# Exploring an antibody interface with acyl carrier protein

The target is acyl carrier protein from Corynebacterium, and the binder is an antibody Fv. All structures and binding changes here are computed, not measured, and each outcome reflects how a structure prediction model scores the interface.

Target sequence: MDFNDKAASENAVKTGAEGPNVFASVAKILQDVGGISAEDVTPESRFTEDLAVSSLNYIELIVNAEDAFGVRIEDADAKDLTTVQDLIDFINTNKAD

Starting design: VH: EVQLVQSGAEVKKPGASVKVSCKASGYTSTYLTIHWVRQAPGQGLEWIGYIIAQYDVTTYRRKFQGRVTMTADTSTSTVYMELSSLRSEDTAVYYCARRSDSNFALAYWGQGTLVTVSS VL: DVQVTQSPSSLSASVGDRVTITCRSSQSVIKPNGKTYLSWYLHKPGKAPQLLIYEVSNRASGVPDRFSGSGSGTDFTLTISSLQPEDFATYYCQQRDKDVRTFGQGTKVEIK

The two are predicted to dock like this:
Amino acid sequence: MDFNDKAASENAVKTGAEGPNVFASVAKILQDVGGISAEDVTPESRFTEDLAVSSLNYIELIVNAEDAFGVRIEDADAKDLTTVQDLIDFINTNKAD
Amino acid sequence: EVQLVQSGAEVKKPGASVKVSCKASGYTSTYLTIHWVRQAPGQGLEWIGYIIAQYDVTTYRRKFQGRVTMTADTSTSTVYMELSSLRSEDTAVYYCARRSDSNFALAYWGQGTLVTVSS
Amino acid sequence: DVQVTQSPSSLSASVGDRVTITCRSSQSVIKPNGKTYLSWYLHKPGKAPQLLIYEVSNRASGVPDRFSGSGSGTDFTLTISSLQPEDFATYYCQQRDKDVRTFGQGTKVEIK
């Protein structure tokens, strides 16, 4: 099930309350691969300094984000994504049509 | 000033569902994270789970998975907890609580909602 | 999940007494950021729980100085240095581990 498609086709859907969103997906991936509580994650959170994401867990996060959103995140781009918001912005700019 | 106001008491039969609301006001954070905690008669406090309202991100204690659903209406700053397949042991006072953004403790609590499950 | 056990389950005390309640978790709860998310709550019948102590030893806003918390690793203590009439209540420790929060079973403090 695609987060963005869950409620997009119906006229009763409230934006931001029921539809899937990129932040929610990233938070769940961080929980799954890094054991990081979604409650601890904010858009401003830095992967290394604030969330203590290891190099291995970061690679897993990137791979899972590519799969979930249909984006390609090359190594050069991945090294520049320091916060959760940076990743969200990259995904929103680059996800498949 | 943070305030959490819950819906009124409910009486239900076994097998039914209950949906308790929690309306938040007075907060300034971009995100509303609400936890649910219950206390059955003669028992201690029991954590159920939480929702991050703006993202519809939920986490439930394992024993409630499959029976609890938390939802939010961000336009009214209201979150809901629905518990299904009710049993007599689900009789309890249900509290919503908002965590402190700085220390993550449950600093702000609703007044509680008594749910009674009886045949 | 981490188990949290309080001791004693209940106690009787007089106004002015020093009261000590212990909380033991089944495993260390120190997070990678170096913090321990162990909290203490006060709960009276008919009222919502009230936060007393967060992060082991920090008093929440408005909580009197007679309440103090201490401990490390798996063992934590709430101390009331001089019990007041309004302190007769049930006290809960609460440990946070990842996404899960676990309350101890409670310690009821009763008038002697």

H: and L: mark the antibody's heavy and light chains, each numbered sequentially. Target residues have no prefix.

The starting design surrounds the target's Glu39. H:Arg99, L:Arg96 and L:Arg101 form salt bridges with it, while H:His35 and H:Tyr50 supply hydrogen bonds. L:Arg96 also pairs with Asp40, and H:Phe104 lies against both acids. Nearby, H:Tyr55 and H:Val57 cover Phe23 and Ala24, and L:Asp99 hydrogen-bonds to Gln31 and Ser37.

## 1. H:Arg99, L:Lys31 and L:Lys98

The first variant changes H:arginine 99 to lysine, L:lysine 31 to tyrosine and L:lysine 98 to valine, and is predicted to strengthen binding. In a shifted pose, L:Val98 nestles against Gln31 and Gly35 and makes a backbone hydrogen bond to Ser37, where lysine only grazed the surface. L:Tyr31 brushes Ser37 and Asp40, and H:Tyr31 meets Thr42, although H:Lys99 gives up the Glu39 salt bridge.

Valine is a plausible contributor, but the effects cannot be separated here. All three substitutions carry forward as the current lead.

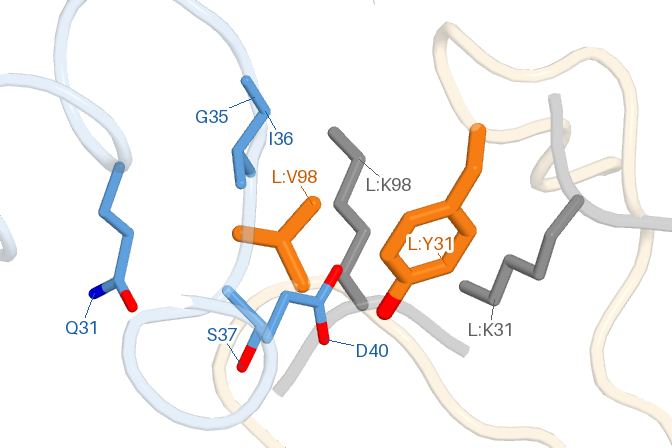
L:lysine 98 to valine and L:lysine 31 to tyrosine near Gln31, Gly35, Ser37 and Asp40, with old side chains gray, new ones orange and target residues blue. Only one of the repeated predictions is pictured each time, with dashes for its possible hydrogen bonds; the description keeps to bonds found in a majority of the models.

## 2. H:Gln54, H:Val57 and L:Val98

Changing H:glutamine 54 to glutamate, H:valine 57 to tyrosine and L:valine 98 to tyrosine gives a variant that is inferior by the score. The pose moves, and H:Tyr57 reaches Lys28 and Ala38 but leaves Phe23. L:Tyr98 loses Gln31 and the Ser37 bond, while H:Glu54, like the glutamine, has no lasting contact. The rings may be too bulky for sites that accommodate valine.

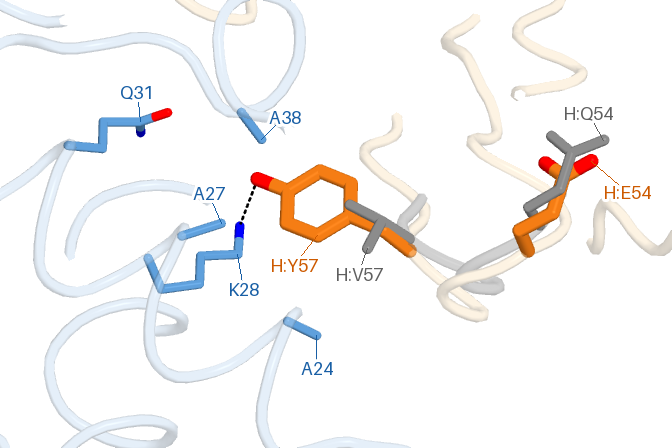
H:valine 57 to tyrosine and H:glutamine 54 to glutamate, with Ala24, Lys28 and Ala38, and the old binder overlaid on the new pose.

## 3. H:Tyr55, L:Asn33 and L:Arg96

Together, H:tyrosine 55 to phenylalanine, L:asparagine 33 to glycine and L:arginine 96 to alanine are predicted to be severely damaging. The model cannot place this variant reliably, so its contacts are unknown. Removing the arginine that pairs with Glu39 and Asp40 is a likely cause, though the other substitutions may contribute.

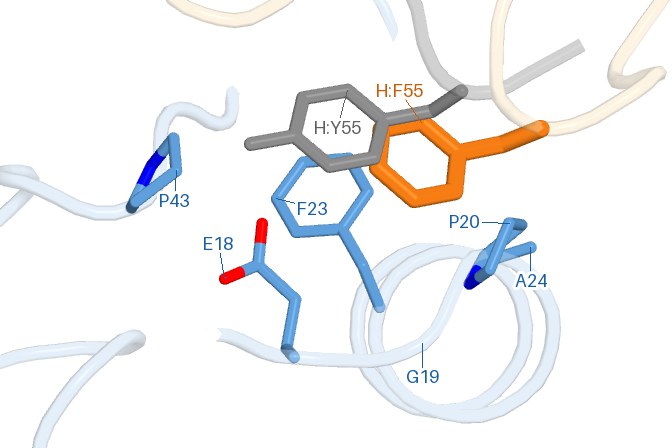
H:tyrosine 55 to phenylalanine, with Pro20, Phe23, Ala24 and Pro43.

## 4. H:Ile52, H:Gln54 and H:Tyr55

This variant takes H:isoleucine 52 to histidine, H:glutamine 54 to isoleucine and H:tyrosine 55 to glutamine, and predicted binding weakens sharply. No trustworthy pose emerges. In the current lead, H:Tyr55 rests on Phe23 and Pro43 and H:Ile52 skims Ala38 and Glu39, so making both more polar may spoil the loop's fit.

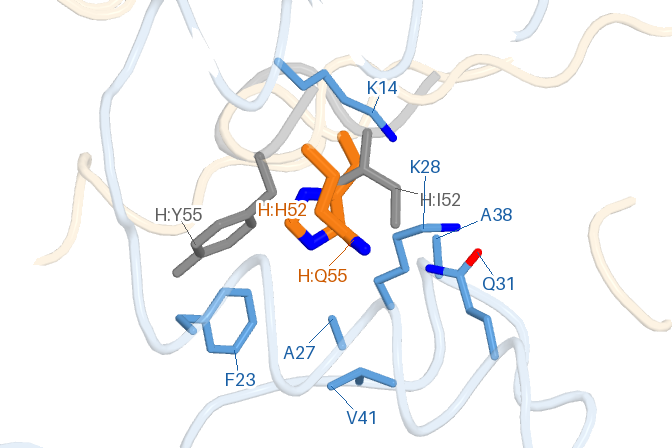
H:tyrosine 55 to glutamine and H:isoleucine 52 to histidine, with Phe23, Ala38 and Val41.

## 5. L:Val98

On its own, L:valine 98 to asparagine is predicted to weaken binding. Close contact with Gln31 and Gly35 and the backbone bond to Ser37 give way to glancing touches. L:Asp99 picks up Ser37, without making good the loss. Since asparagine is similar in size, valine's branched, nonpolar shape probably matters.

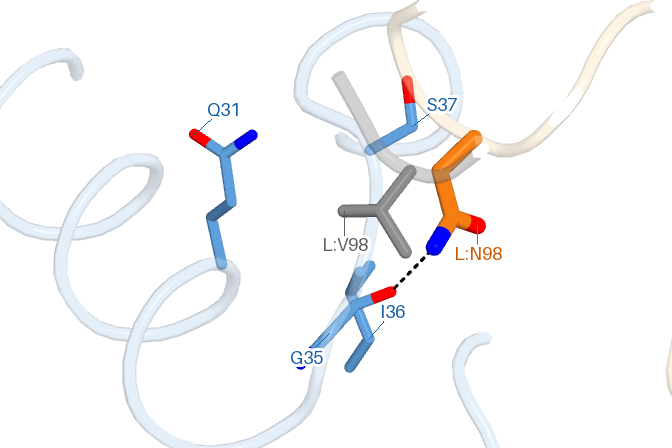
L:valine 98 to asparagine beside Gln31, Gly35, Ile36 and Ser37.

## 6. H:Tyr31, H:Tyr55 and L:Val98

The combination of H:tyrosine 31 to phenylalanine, H:tyrosine 55 to alanine and L:valine 98 to leucine scores as inferior to the current lead. Lacking a hydroxyl, H:Phe31 loses the hydrogen bond to Glu44. H:Ala55 no longer reaches Pro43, and L:Leu98 leaves Gln31 and Gly35 to lean on Ser37. The pose also shifts, so no single loss can take the blame.

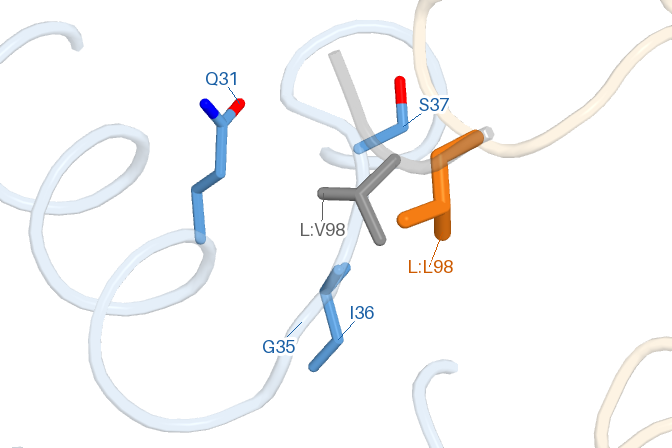
L:valine 98 to leucine, with Gln31, Gly35, Ile36 and Ser37.

## 7. H:Tyr55

Changing H:tyrosine 55 to glutamate is predicted to be damaging. Glutamate keeps Phe23 and makes a backbone hydrogen bond to Asn21, but it loses Pro43, and H:Tyr31 releases Glu44. A carboxylate is costly to strip of water and probably suits this nonpolar patch poorly.

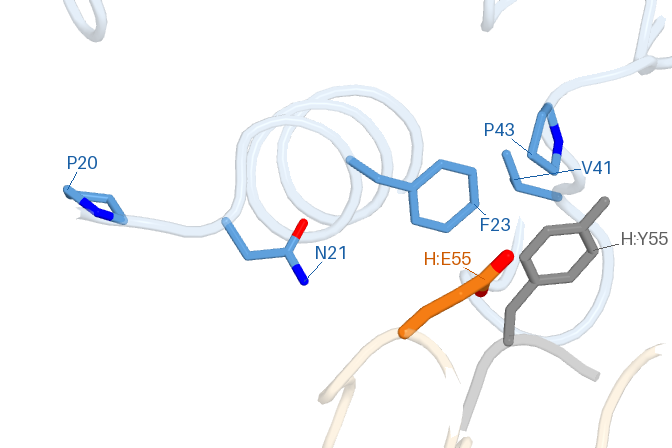
H:tyrosine 55 to glutamate near Asn21, Phe23 and Pro43.

## 8. L:Val98

Tested alone, L:valine 98 to leucine is inferior by the score. Leucine retains Gly35 but loses Gln31 and the Ser37 bond. Farther away, hydrogen bonds from H:Tyr31 to Glu44 and from H:Tyr50 to the Glu39 backbone disappear. Being nonpolar is apparently not enough, and the longer side chain may disturb how both chains sit.

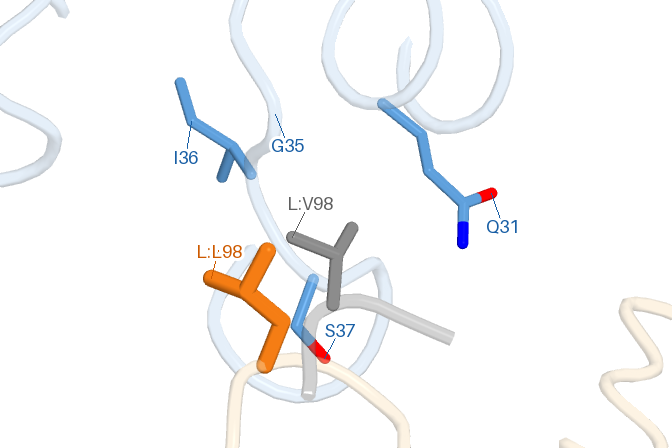
L:valine 98 to leucine next to Gln31, Gly35 and Ser37.

## 9. H:Val57, H:Phe104 and L:Pro32

With H:valine 57 to threonine, H:phenylalanine 104 to alanine and L:proline 32 to leucine, binding is predicted to weaken. H:Thr57 loses Phe23 and hardly reaches Ala24, while H:Ala104 falls short of Glu39 and Asp40. L:Leu32 settles against Gly34, but the pose moves and L:Val98 loses its Ser37 bond. The losses seem to outweigh the one closer contact.

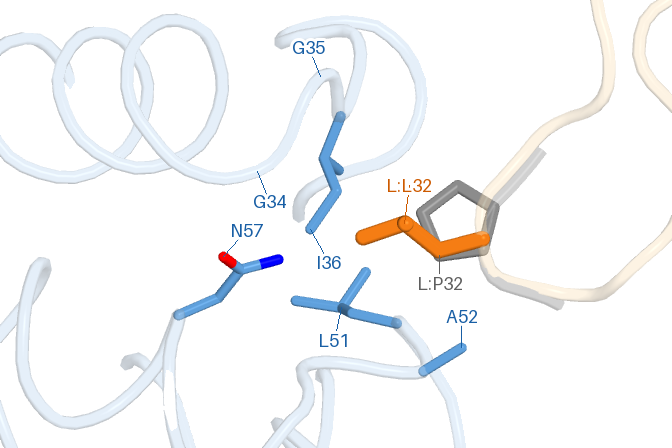
L:proline 32 to leucine, with Gly34, Gly35, Ile36, Leu51 and Ala52.

## 10. L:Arg96

The substitution of L:arginine 96 to lysine is predicted to be damaging. Arginine bridges both Glu39 and Asp40, whereas lysine makes only faint contact with Ser37 and Glu39. The charge is unchanged, which suggests that arginine's reach and broad guanidinium group help it engage the two acids.

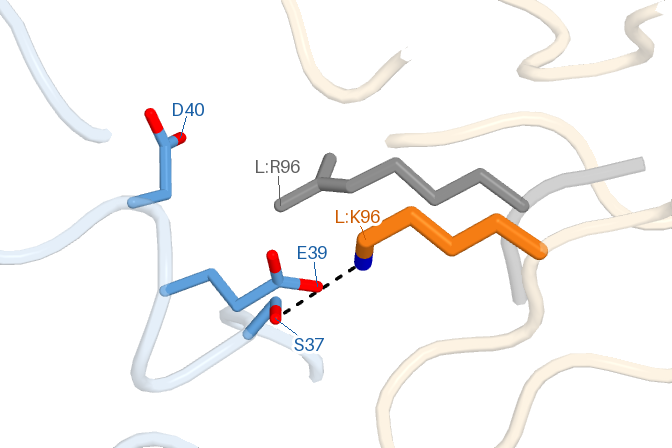
L:arginine 96 to lysine beside Ser37, Glu39 and Asp40.

## 11. H:Tyr55

Changing H:tyrosine 55 to valine is predicted to be tolerated, scoring about level with the current lead. In an adjusted pose, valine holds Phe23 without reaching Pro43. Glutamate also loses Pro43 yet fares worse, so uncharged cover for Phe23 may matter more than ring size. The current lead keeps its tyrosine.

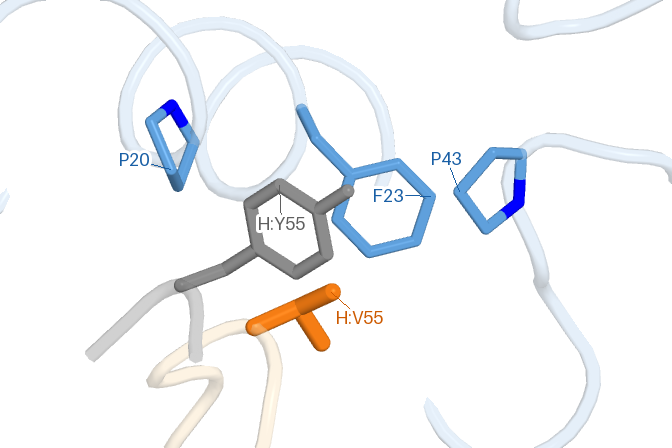
H:tyrosine 55 to valine near Pro20, Phe23 and Pro43.

## 12. H:Val57, H:Lys99 and L:Arg101

A variant combining H:valine 57 to glutamine, H:lysine 99 to histidine and L:arginine 101 to histidine is far inferior by the score. Its placement is too uncertain for contacts to be read. Histidine is mostly neutral at physiological pH, so reduced positive charge around Glu39 may be responsible, as may a polar glutamine facing Phe23 and Ala24.

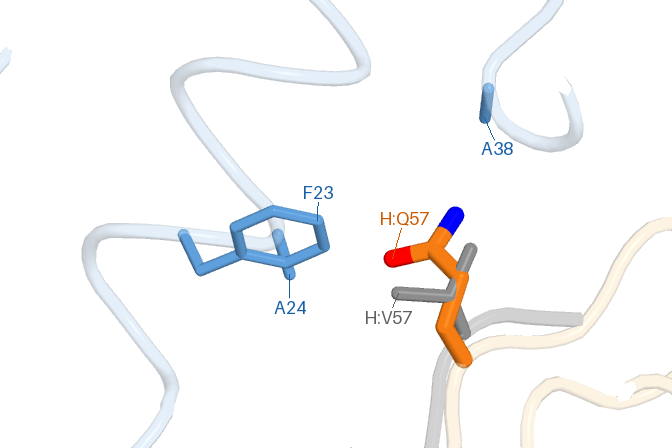
H:valine 57 to glutamine, with Phe23, Ala24 and Ala38, and the variant overlaid on the earlier design's pose.

## 13. H:Thr33

The substitution of H:threonine 33 to valine is predicted to be advantageous. Threonine only grazes Glu39, while valine fits against it. Exchanging a hydroxyl for a methyl preserves the shape and may better suit the carbon portion of the glutamate. H:Tyr31 also moves its hydrogen bond from Glu44 to the Val41 backbone. This variant becomes the current lead.

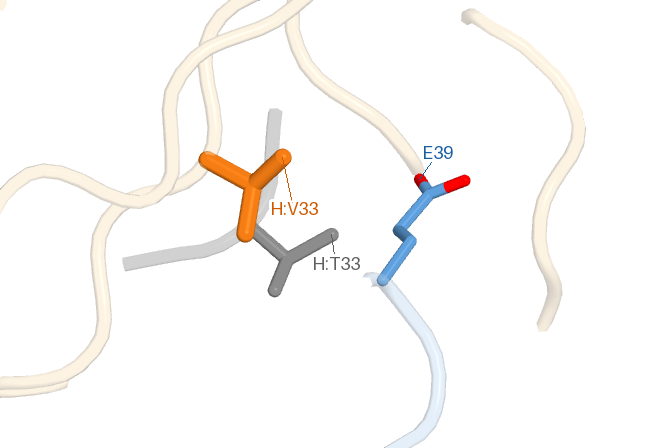
H:threonine 33 to valine beside Glu39.

## 14. H:Thr58, L:Arg96 and L:Arg101

Changing H:threonine 58 to isoleucine, L:arginine 96 to lysine and L:arginine 101 to glutamate is predicted to weaken binding. L:Lys96 bridges both acids here, H:Ile58 gains a backbone bond to Lys28, and H:Lys99 pairs with Glu39. However, L:Glu101 puts a negative charge beside Glu39 in place of a salt bridge. Repulsion is a reasonable explanation, though it is not isolated.

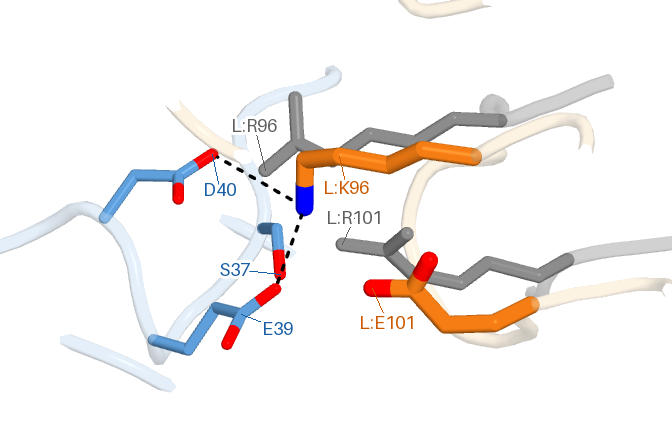
L:arginine 96 to lysine and L:arginine 101 to glutamate, with Ser37, Glu39 and Asp40.

## 15. L:Arg96

Made alone in the lead that now carries H:Val33, L:arginine 96 to lysine is predicted to be strongly damaging. Lysine keeps the Asp40 salt bridge and bonds to Ser37, but touches Glu39 without pairing with it. The pose shifts, and H:Phe104 comes off Glu39. The contacts do not fully explain why this drop exceeds that of the previous variant.

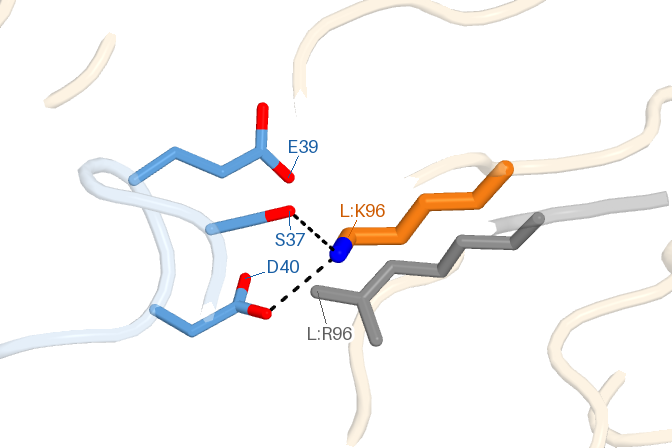
L:arginine 96 to lysine near Ser37, Glu39 and Asp40.

## 16. H:Asp56

Changing H:aspartate 56 to asparagine leaves predicted binding essentially unchanged. Aspartate merely brushes Val13, and asparagine has no stable partner, so this charge seems unimportant. The pose moves and H:Tyr55 loses a backbone bond to Asn21 at little apparent cost. The substitution is not carried forward.

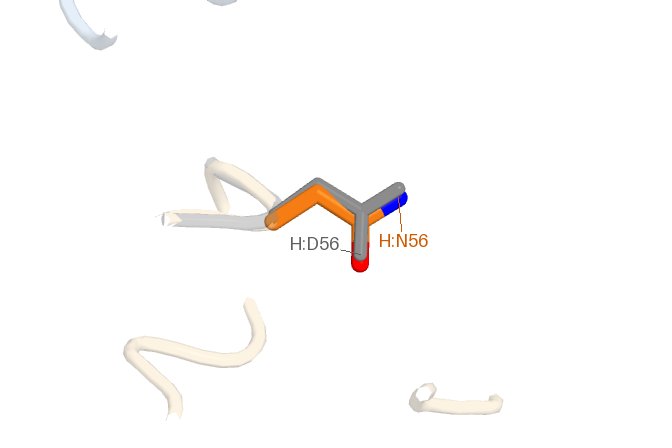
H:aspartate 56 to asparagine, with the old binder overlaid on the new pose and no target residue close enough to draw.

## 17. H:Phe104

The variant with H:phenylalanine 104 to histidine is superior by the score. Phenylalanine lies against Glu39 and Asp40, whereas histidine concentrates on Asp40 and adds a hydrogen bond to it. A polar ring probably suits this acidic surface better. H:Lys99 also gains a salt bridge to Asp40, and both it and H:Ile52 close in on Glu39. The substitution is kept.

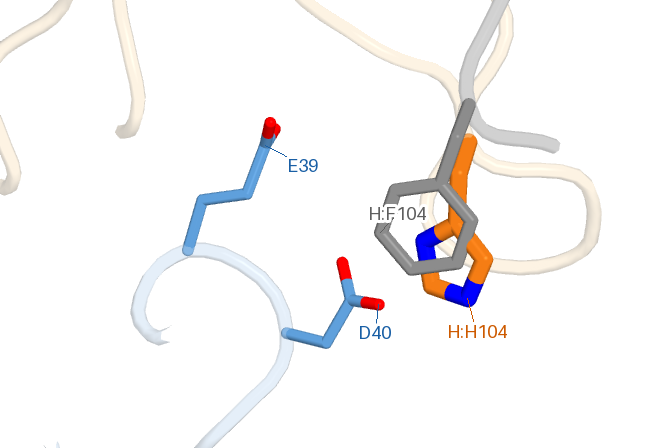
H:phenylalanine 104 to histidine beside Glu39 and Asp40.

## The resulting design

Variant 17 ranks highest and is predicted to bind far more strongly than the start. It carries H:Val33, H:Lys99, H:His104, L:Tyr31 and L:Val98, and its interface is modelled with confidence.

Final design: VH: EVQLVQSGAEVKKPGASVKVSCKASGYTSTYLVIHWVRQAPGQGLEWIGYIIAQYDVTTYRRKFQGRVTMTADTSTSTVYMELSSLRSEDTAVYYCARKSDSNHALAYWGQGTLVTVSS VL: DVQVTQSPSSLSASVGDRVTITCRSSQSVIYPNGKTYLSWYLHKPGKAPQLLIYEVSNRASGVPDRFSGSGSGTDFTLTISSLQPEDFATYYCQQRDVDVRTFGQGTKVEIK

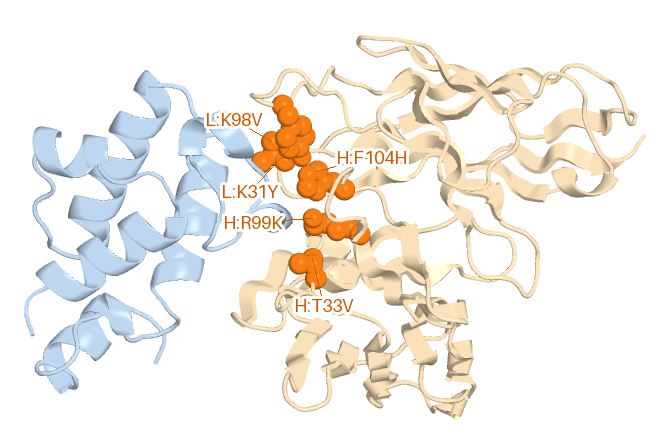
The final complex, with the target pale blue, the binder pale orange and side chains that differ from the start as orange spheres.

## What this target wants from a binder

The predictions favor positive charges and hydrogen-bond donors around Glu39 and Asp40. L:Arg96 spans both acids. L:Arg101, H:His35 and H:Tyr50 hold Glu39, while H:Lys99 and H:His104 engage Asp40. Beside this polar cluster, H:Val33 is preferred to threonine.

On the flanks, they favor well-fitted nonpolar contacts. Compact L:Val98 sits against Gln31 and Gly35 with its backbone bonded to Ser37. H:Val57 covers Phe23 and Ala24, and either H:Tyr55 or H:Val55 serves against Phe23.

The predictions argue against lysine in place of L:Arg96, longer or polar replacements for L:Val98, and glutamate facing Phe23. Less directly, the combined variants warn against removing or reversing positive charge near Glu39.